Client: The target is methylated-DNA--protein-cysteine methyltransferase from Alicyclobacillus: MTDSESTIRTVQLVEDALEQLEQYFAGIRHTFTLPLVLRGTEFQKAVWEYLLTIPYGETRSYGDVARAIGREKAVRAVGQANRANPVPIVVPCHRVIGQTGALTGYAGSQVHLKAALLNLEQEHRLVQSGA

The starting nanobody is: QVQLQESGGGLVQAGGSLRLSCAASRSALIGYIINWYRQPPGMQRELVATIFGLHGTFYADSVKGRFTISRDRARNTVYLQMNSLKPEDTGVYYCNAEPFFPLPPDEPEYWGQGTQVTVSS

Predicted complex (target, then binder):
């Protein structure tokens, strides 16, 4: 994809994504209006499609997700799919937590970001989304 | 290629303040999470604060309420304002830029060389 029209459209989508993320971090955006193409295995896509249904300010356990997609014995695989999420925040993998509330399934240095995202959503869940 | 340069470290008495700066060579750190880490003497490096965009901030419990991370987009610089400093805040502070959506997944992570902060009692 090297023509000038495709490049301009791509830059505009990146800028739109960054603006929406900015609004999300400011606590004023609860939902995203970005076009998503999620590529992965059928299992990964089932997990990610379910994640998109988890409302702002709510959480689910990994077991909840496994049951919801008809794979109740695949809890560890759900965790792996959650970690492989290519579009964090927009596909809200941070809303999935361990049975004890543990913040498992987030990569390395970003585990503290998951906690921050959950706190942000709790603090602003009653604010009207201005997106 | 991004190069990160920390500055603002030094020796300060307990209760004092310092402001660390992390200047990036790339004019836009768009899509990067910027982290401050610190390494206390004889201990492992630990996360102190995080910023994405202007408002996506996170703080370690040990510094919450005392430290503030902020960004000046025009200067392509991230700051760590450190108030009410304690001796346990002593360490080498590192700036880190970590790629995040919507950046491509193969973008590299970058580290500064660190700046020493020493808080005397």
């Amino acid at each position: 994809m090297t023509d000038s029209e495709s490049t301009i459209r791509t830059v505009q989508l990146v800028e739109d994504a960054l603006e929406q993320l900015e609004q999300y971090f400011a606590g004023i955006r609860h939902t995203f209006t970005l076009p998503l193409v999620l590529r992965g295995t059928e299992f990964q896509k089932a997990v990610w499609e379910y994640l998109l249904t988890i409302p702002y300010g709510e959480t689910r356990s990994y077991g909840d997700v496994a049951r919801a997609i008809g794979r109740e014995k695949a809890v560890r695989a759900v965790g792996q799919a959650n970690r492989a999420n290519p579009v964090p925040i927009v596909v809200p993998c941070h809303r999935v937590i361990g049975q004890t509330g543990a913040l498992t399934g987030y990569a390395g240095s970003q585990v503290h970001l998951k906690a921050a995202l959950l706190n942000l959503e709790q603090e602003h869940r009653l604010v009207q989304s201005g997106a | 290629q991004v190069q990160l340069q920390e500055s603002g470290g030094g020796l300060v008495q307990a209760g004092g303040s310092l402001r660390l700066s992390c200047a990036a060579s790339r004019s836009a750190l768009i899509g990067y999470i910027i982290n401050w880490y610190r390494q206390p003497p004889g201990m492992q490096r630990e996360l102190v604060a995080t910023i994405f965009g202007l408002h996506g901030t996170f703080y370690a419990d040990s510094v919450k309420g005392r430290f503030t991370i902020s960004r000046d987009r025009a200067r392509n610089t991230v700051y760590l304002q450190m108030n009410s400093l304690k001796p346990e805040d002593t360490g080498v502070y590192y700036c880190n830029a970590e790629p995040f959506f919507p950046l491509p997944p193969d973008e590299p992570e970058y580290w500064g060389q660190g700046t020493q902060v020493t808080v005397s009692s």

Consultant: All structures and binding effects here are computed, and only experiments could confirm them.

Client: Numbering sequentially, binder Phe52 in CDR2 rests on target Leu18, Leu21 and Phe25. Which way does predicted affinity move with Phe52Val?

Consultant: Sharply upward, making this the template. The binder shifts: Val52 meets target Phe25, Ala116 and Leu117, while binder Ile33 and Thr50 reach target Leu113 and His112. The smaller side chain probably lets it settle against these helices.

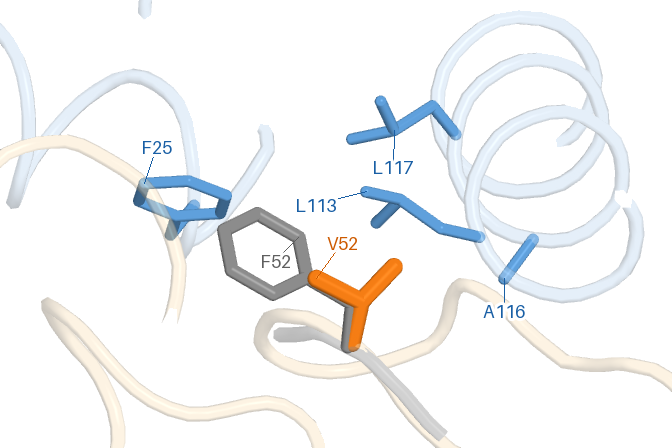
Phe52Val near target Phe25, Ala116 and Leu117, with the old side chain gray, the new orange and target residues blue. Dashes in these pictures mark polar contacts in a single prediction; a bond that most other predictions lack is treated as absent in the text.

Client: Phe100 in CDR3 touches target Phe25, Ile89 and Leu113. How would you characterise the impact of Phe100Leu on the bound state?

Consultant: It is predicted to be greatly destabilised, so the template stands. Leucine keeps those partners, but binder Thr57 loses a hydrogen bond to target Asn119, and packing thins elsewhere. The change may unsettle the surrounding fit.

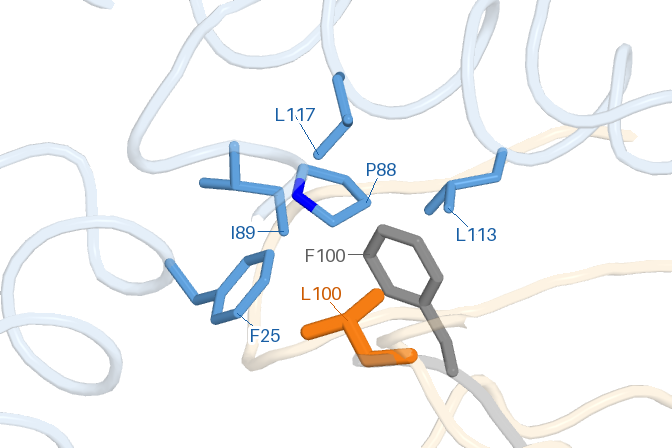
Phe100Leu near target Phe25, Ile89 and Leu113.

Client: Binder His55 lies against target His124, Phe100 is as before, and Glu109 has no lasting contact. Does His55Thr + Phe100Leu + Glu109Asp cost us anything?

Consultant: No, it gains predicted binding and becomes the template. Thr55 hydrogen-bonds to target His124, Leu100 touches target Phe25 and Leu113, and Asp109 stays free. Since Phe100Leu alone hurt, its effect appears to depend on context. The new bond may help, but neither accompanying mutation is isolated.

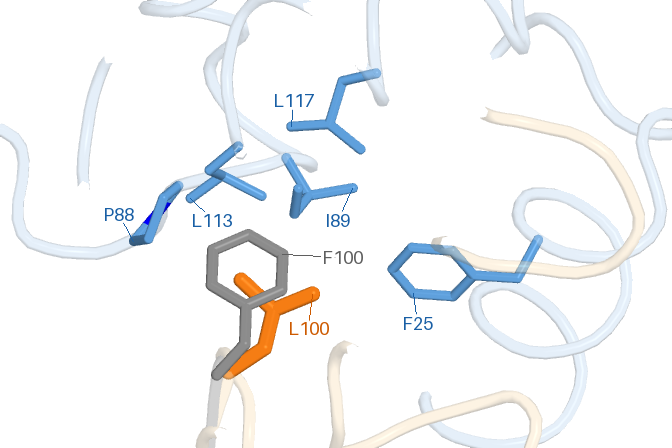
Phe100Leu near target Phe25, Leu113 and Leu117.

Client: Binder Leu54 touches target Ala26 and bonds backbone to backbone with Phe25. Binder Thr57 bonds to target Asn119, and Leu100 touches target Phe25 and Leu113. Tell me whether Leu54Asn + Thr57Val + Leu100Lys gains or loses affinity.

Consultant: It loses heavily in the predictions. Asn54 only grazes the target, Val57 keeps just its backbone bond, and Lys100 lets go of target Leu113. Removing a hydroxyl and putting polar groups on a greasy surface could both contribute.

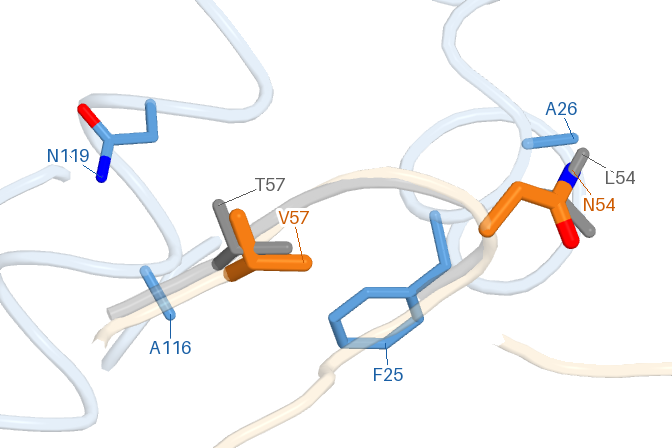
Leu54Asn and Thr57Val near target Phe25, Ala26 and Asn119.

Client: Leu29 in CDR1 only brushes target Glu22 and Phe25. Suppose Leu29Met were present. Would this become a poorer binder?

Consultant: No, it is predicted to be about as good, and the template stays. Met29 reaches target Phe25 and Ala26, but this extra packing seems to add little.

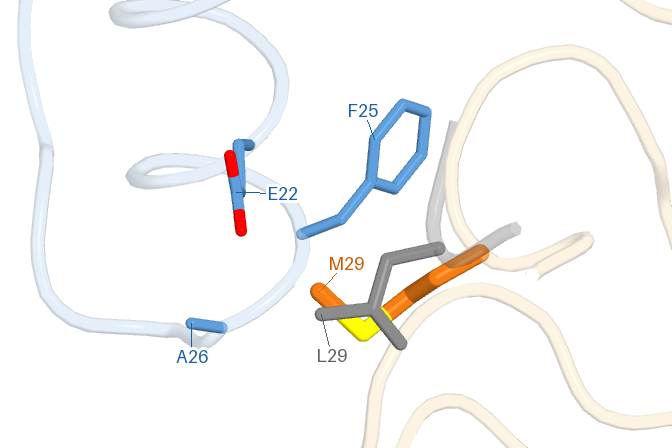
Leu29Met near target Glu22, Phe25 and Ala26.

Client: Besides that light Leu29 contact, binder Phe58 covers target His112 and Ala115, and binder Phe101 meets target Leu21, Val87 and Pro88. Where does affinity go with Leu29Ile + Phe58Ile + Phe101Asp?

Consultant: Far downward in the predictions, with no dependable bound arrangement. A charge in Phe101's hydrophobic site is a plausible cause, though the mutations cannot be separated.

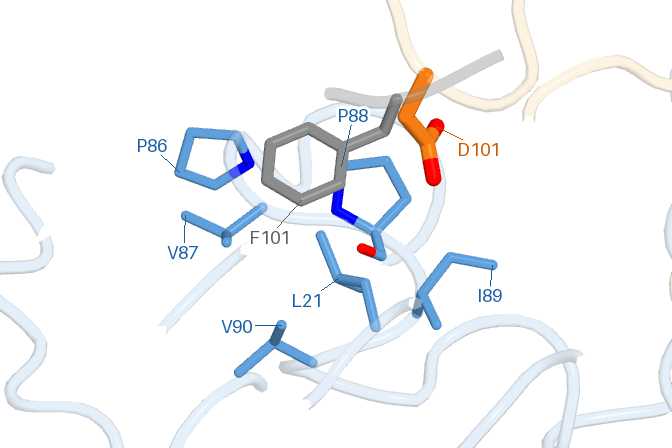
Phe101Asp, overlaid on the earlier pose, near target Leu21, Val87 and Pro88.

Client: Pro102 in CDR3 sits against target Leu21. What does Pro102Arg do to the bound state?

Consultant: It destabilises the modelled complex. Arg102 finds no lasting partner, and binder Phe101 loses target Val87. Proline's rigid ring may help position its neighbour.

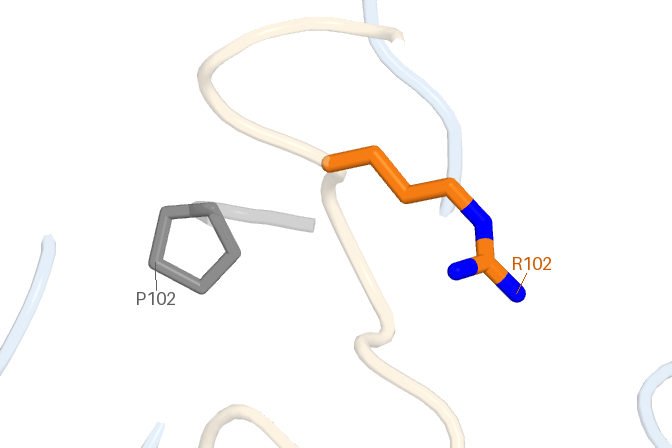
Pro102Arg, with no target residue close enough to draw.

Client: Does Phe101Pro, replacing the binder's ring against target Leu21, Val87 and Pro88, cost any binding?

Consultant: Yes, much predicted binding is lost. Pro101 retains only target Pro88. It is presumably too short to span the hydrophobic patch between helix and loop.

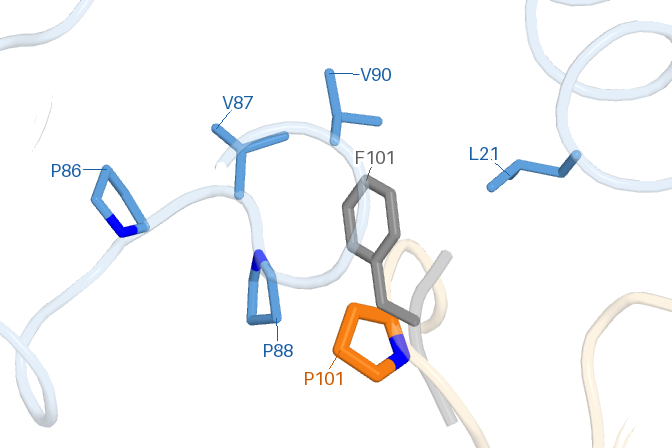
Phe101Pro near target Leu21, Val87 and Pro88.

Client: Asn35 in CDR1 grazes target His112. Does the Asn35Glu variant gain or lose affinity?

Consultant: It is predicted to lose a great deal, and no reliable placement emerges. So light a contact hardly explains that; perhaps a longer, charged side chain cannot be accommodated.

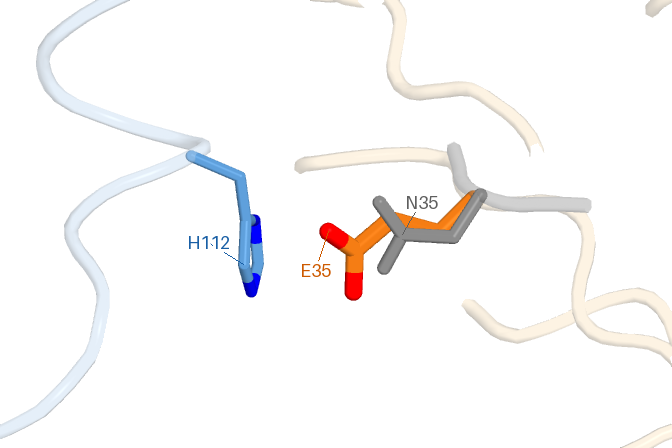
Asn35Glu near target His112.

Client: Glu98 in CDR3 hydrogen-bonds to target His112. With Glu98Asp, would the binder be poorer?

Consultant: Yes, far poorer by prediction. Asp98 holds no stable contact, and the bond from binder Thr55 to target His124 also goes. The charge is unchanged, so reach probably matters: aspartate is one carbon shorter.

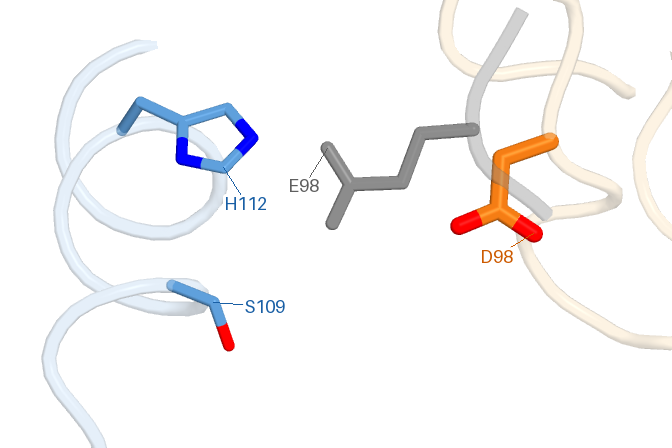
Glu98Asp near target Ser109 and His112.

Client: Binder Val52 nestles among target Phe25, Ala116 and Leu117. Which direction does affinity take with Val52Ile?

Consultant: Steeply downward, as modelled. Ile52 keeps those partners, but binder Leu54 loses its backbone bond to target Phe25 and its contact with Ala26. Together with the Phe52 result, this suggests a tight space where even one extra carbon displaces the loop.

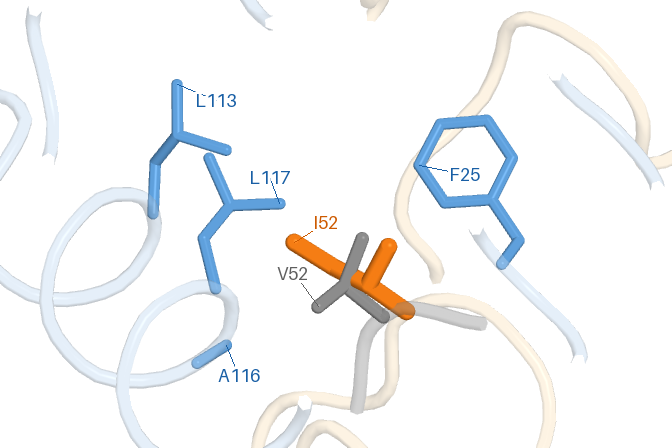
Val52Ile near target Phe25, Ala116 and Leu117.

Client: Binder Gly56 skims target Ala116, Asn119 and Leu120. Binder Phe58 covers target His112 and Ala115, and Leu100 meets target Phe25 and Leu113. How does Gly56Leu + Phe58His + Leu100Ile affect the bound state?

Consultant: It is strongly destabilised in the predictions, leaving no trustworthy pose. Leu56 may crowd the target helix, but any of these mutations could contribute.

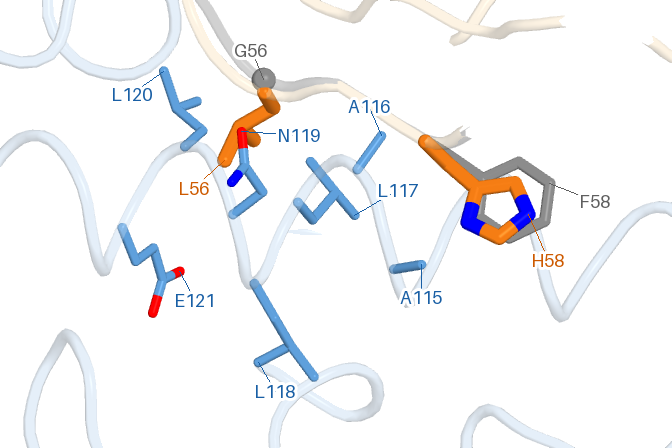
Gly56Leu and Phe58His, overlaid on the earlier pose, near target Ala115, Ala116, Asn119 and Leu120.

Client: Binder Val52 and Gly56 flank target Ala116, and Thr55 bonds to target His124. Is there a cost to Val52Ile + Thr55Ser + Gly56Phe?

Consultant: Yes, a large predicted one. The binder shifts, and Phe56 takes up target Phe25, Ala116, Leu117 and Leu120. Ile52 keeps only target Phe25, and Ser55 has no stable partner. The ring seems to compete for position 52's site, though Val52Ile was already harmful alone.

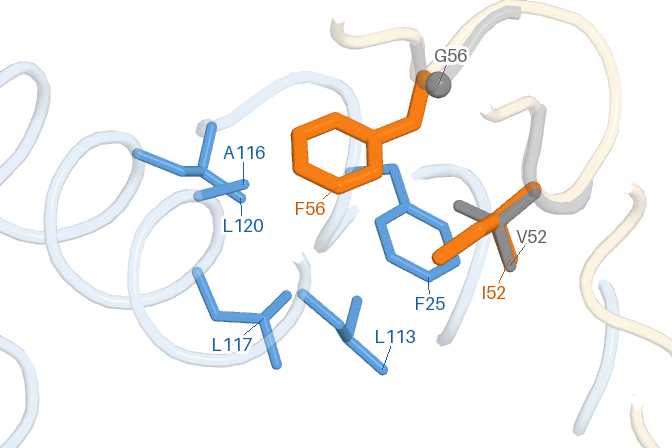
Val52Ile and Gly56Phe near target Phe25, Ala116, Leu117 and Leu120.

Client: Binder Leu54 bonds to target Phe25's backbone, Phe58 covers target His112 and Ala115, and Phe101 spans target Leu21, Val87 and Pro88. Tell me whether Leu54Pro + Phe58Leu + Phe101Glu gains or loses affinity.

Consultant: It loses predicted affinity severely, with no convincing bound pose. Proline lacks a backbone NH and could distort CDR2, while glutamate brings charge to a hydrophobic patch. The individual effects remain unknown.

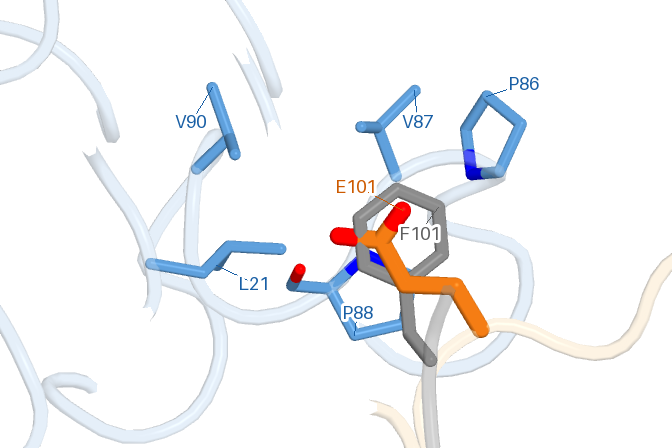
Phe101Glu near target Leu21, Val87 and Pro88.

Client: Binder Thr57 bonds to target Asn119 through both backbone and side chain. Suppose we had Thr57Arg. Would binding be poorer?

Consultant: Yes, it is expected to be much poorer. Arg57 keeps the backbone bond and forms a salt bridge with target Glu123, but the side-chain bond to Asn119 goes, and binder Ile30, Phe101 and Pro102 lose packing. The bridge apparently cannot repay those losses.

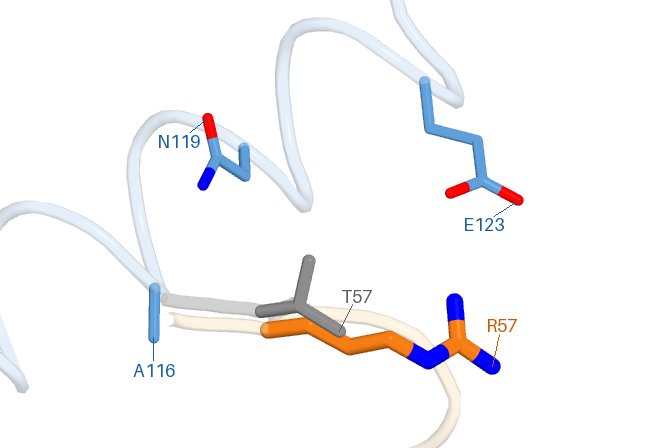
Thr57Arg near target Asn119 and Glu123.

Client: Which design comes out best, and what does this target want?

Consultant: The round three template, carrying Phe52Val + His55Thr + Phe100Leu + Glu109Asp. It is predicted to bind far better than the start, with a confidently modelled interface: QVQLQESGGGLVQAGGSLRLSCAASRSALIGYIINWYRQPPGMQRELVATIVGLTGTFYADSVKGRFTISRDRARNTVYLQMNSLKPEDTGVYYCNAEPLFPLPPDEPDYWGQGTQVTVSS

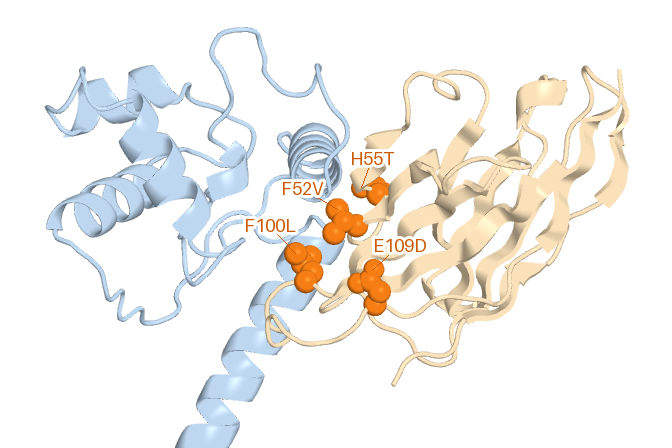
The final complex, with the target pale blue, the binder pale orange and changed side chains as orange spheres.

Consultant: The predictions favor a close hydrophobic fit: valine at binder position 52 against target Phe25, Ala116 and Leu117, and phenylalanine at 101, beside Pro102, against target Leu21, Val87 and Pro88. Binder Ile30, Leu54, Phe58 and Leu100 extend the packing, though Leu100 is favored only with its accompanying mutations.

They also favor polar partners of suitable length: binder Glu98 for target His112, Thr57 for target Asn119 and, less certainly, Thr55 for target His124. Binder Arg73 keeps its salt bridge to target Glu22, though no mutation probes it.

They disfavor extra bulk at binder position 52, shortening 98 or 101, glutamate at 35, and arginine at 57 or 102. Bulk at 56 and charge at 100 or 101 also look unfavorable, but appear only in combinations.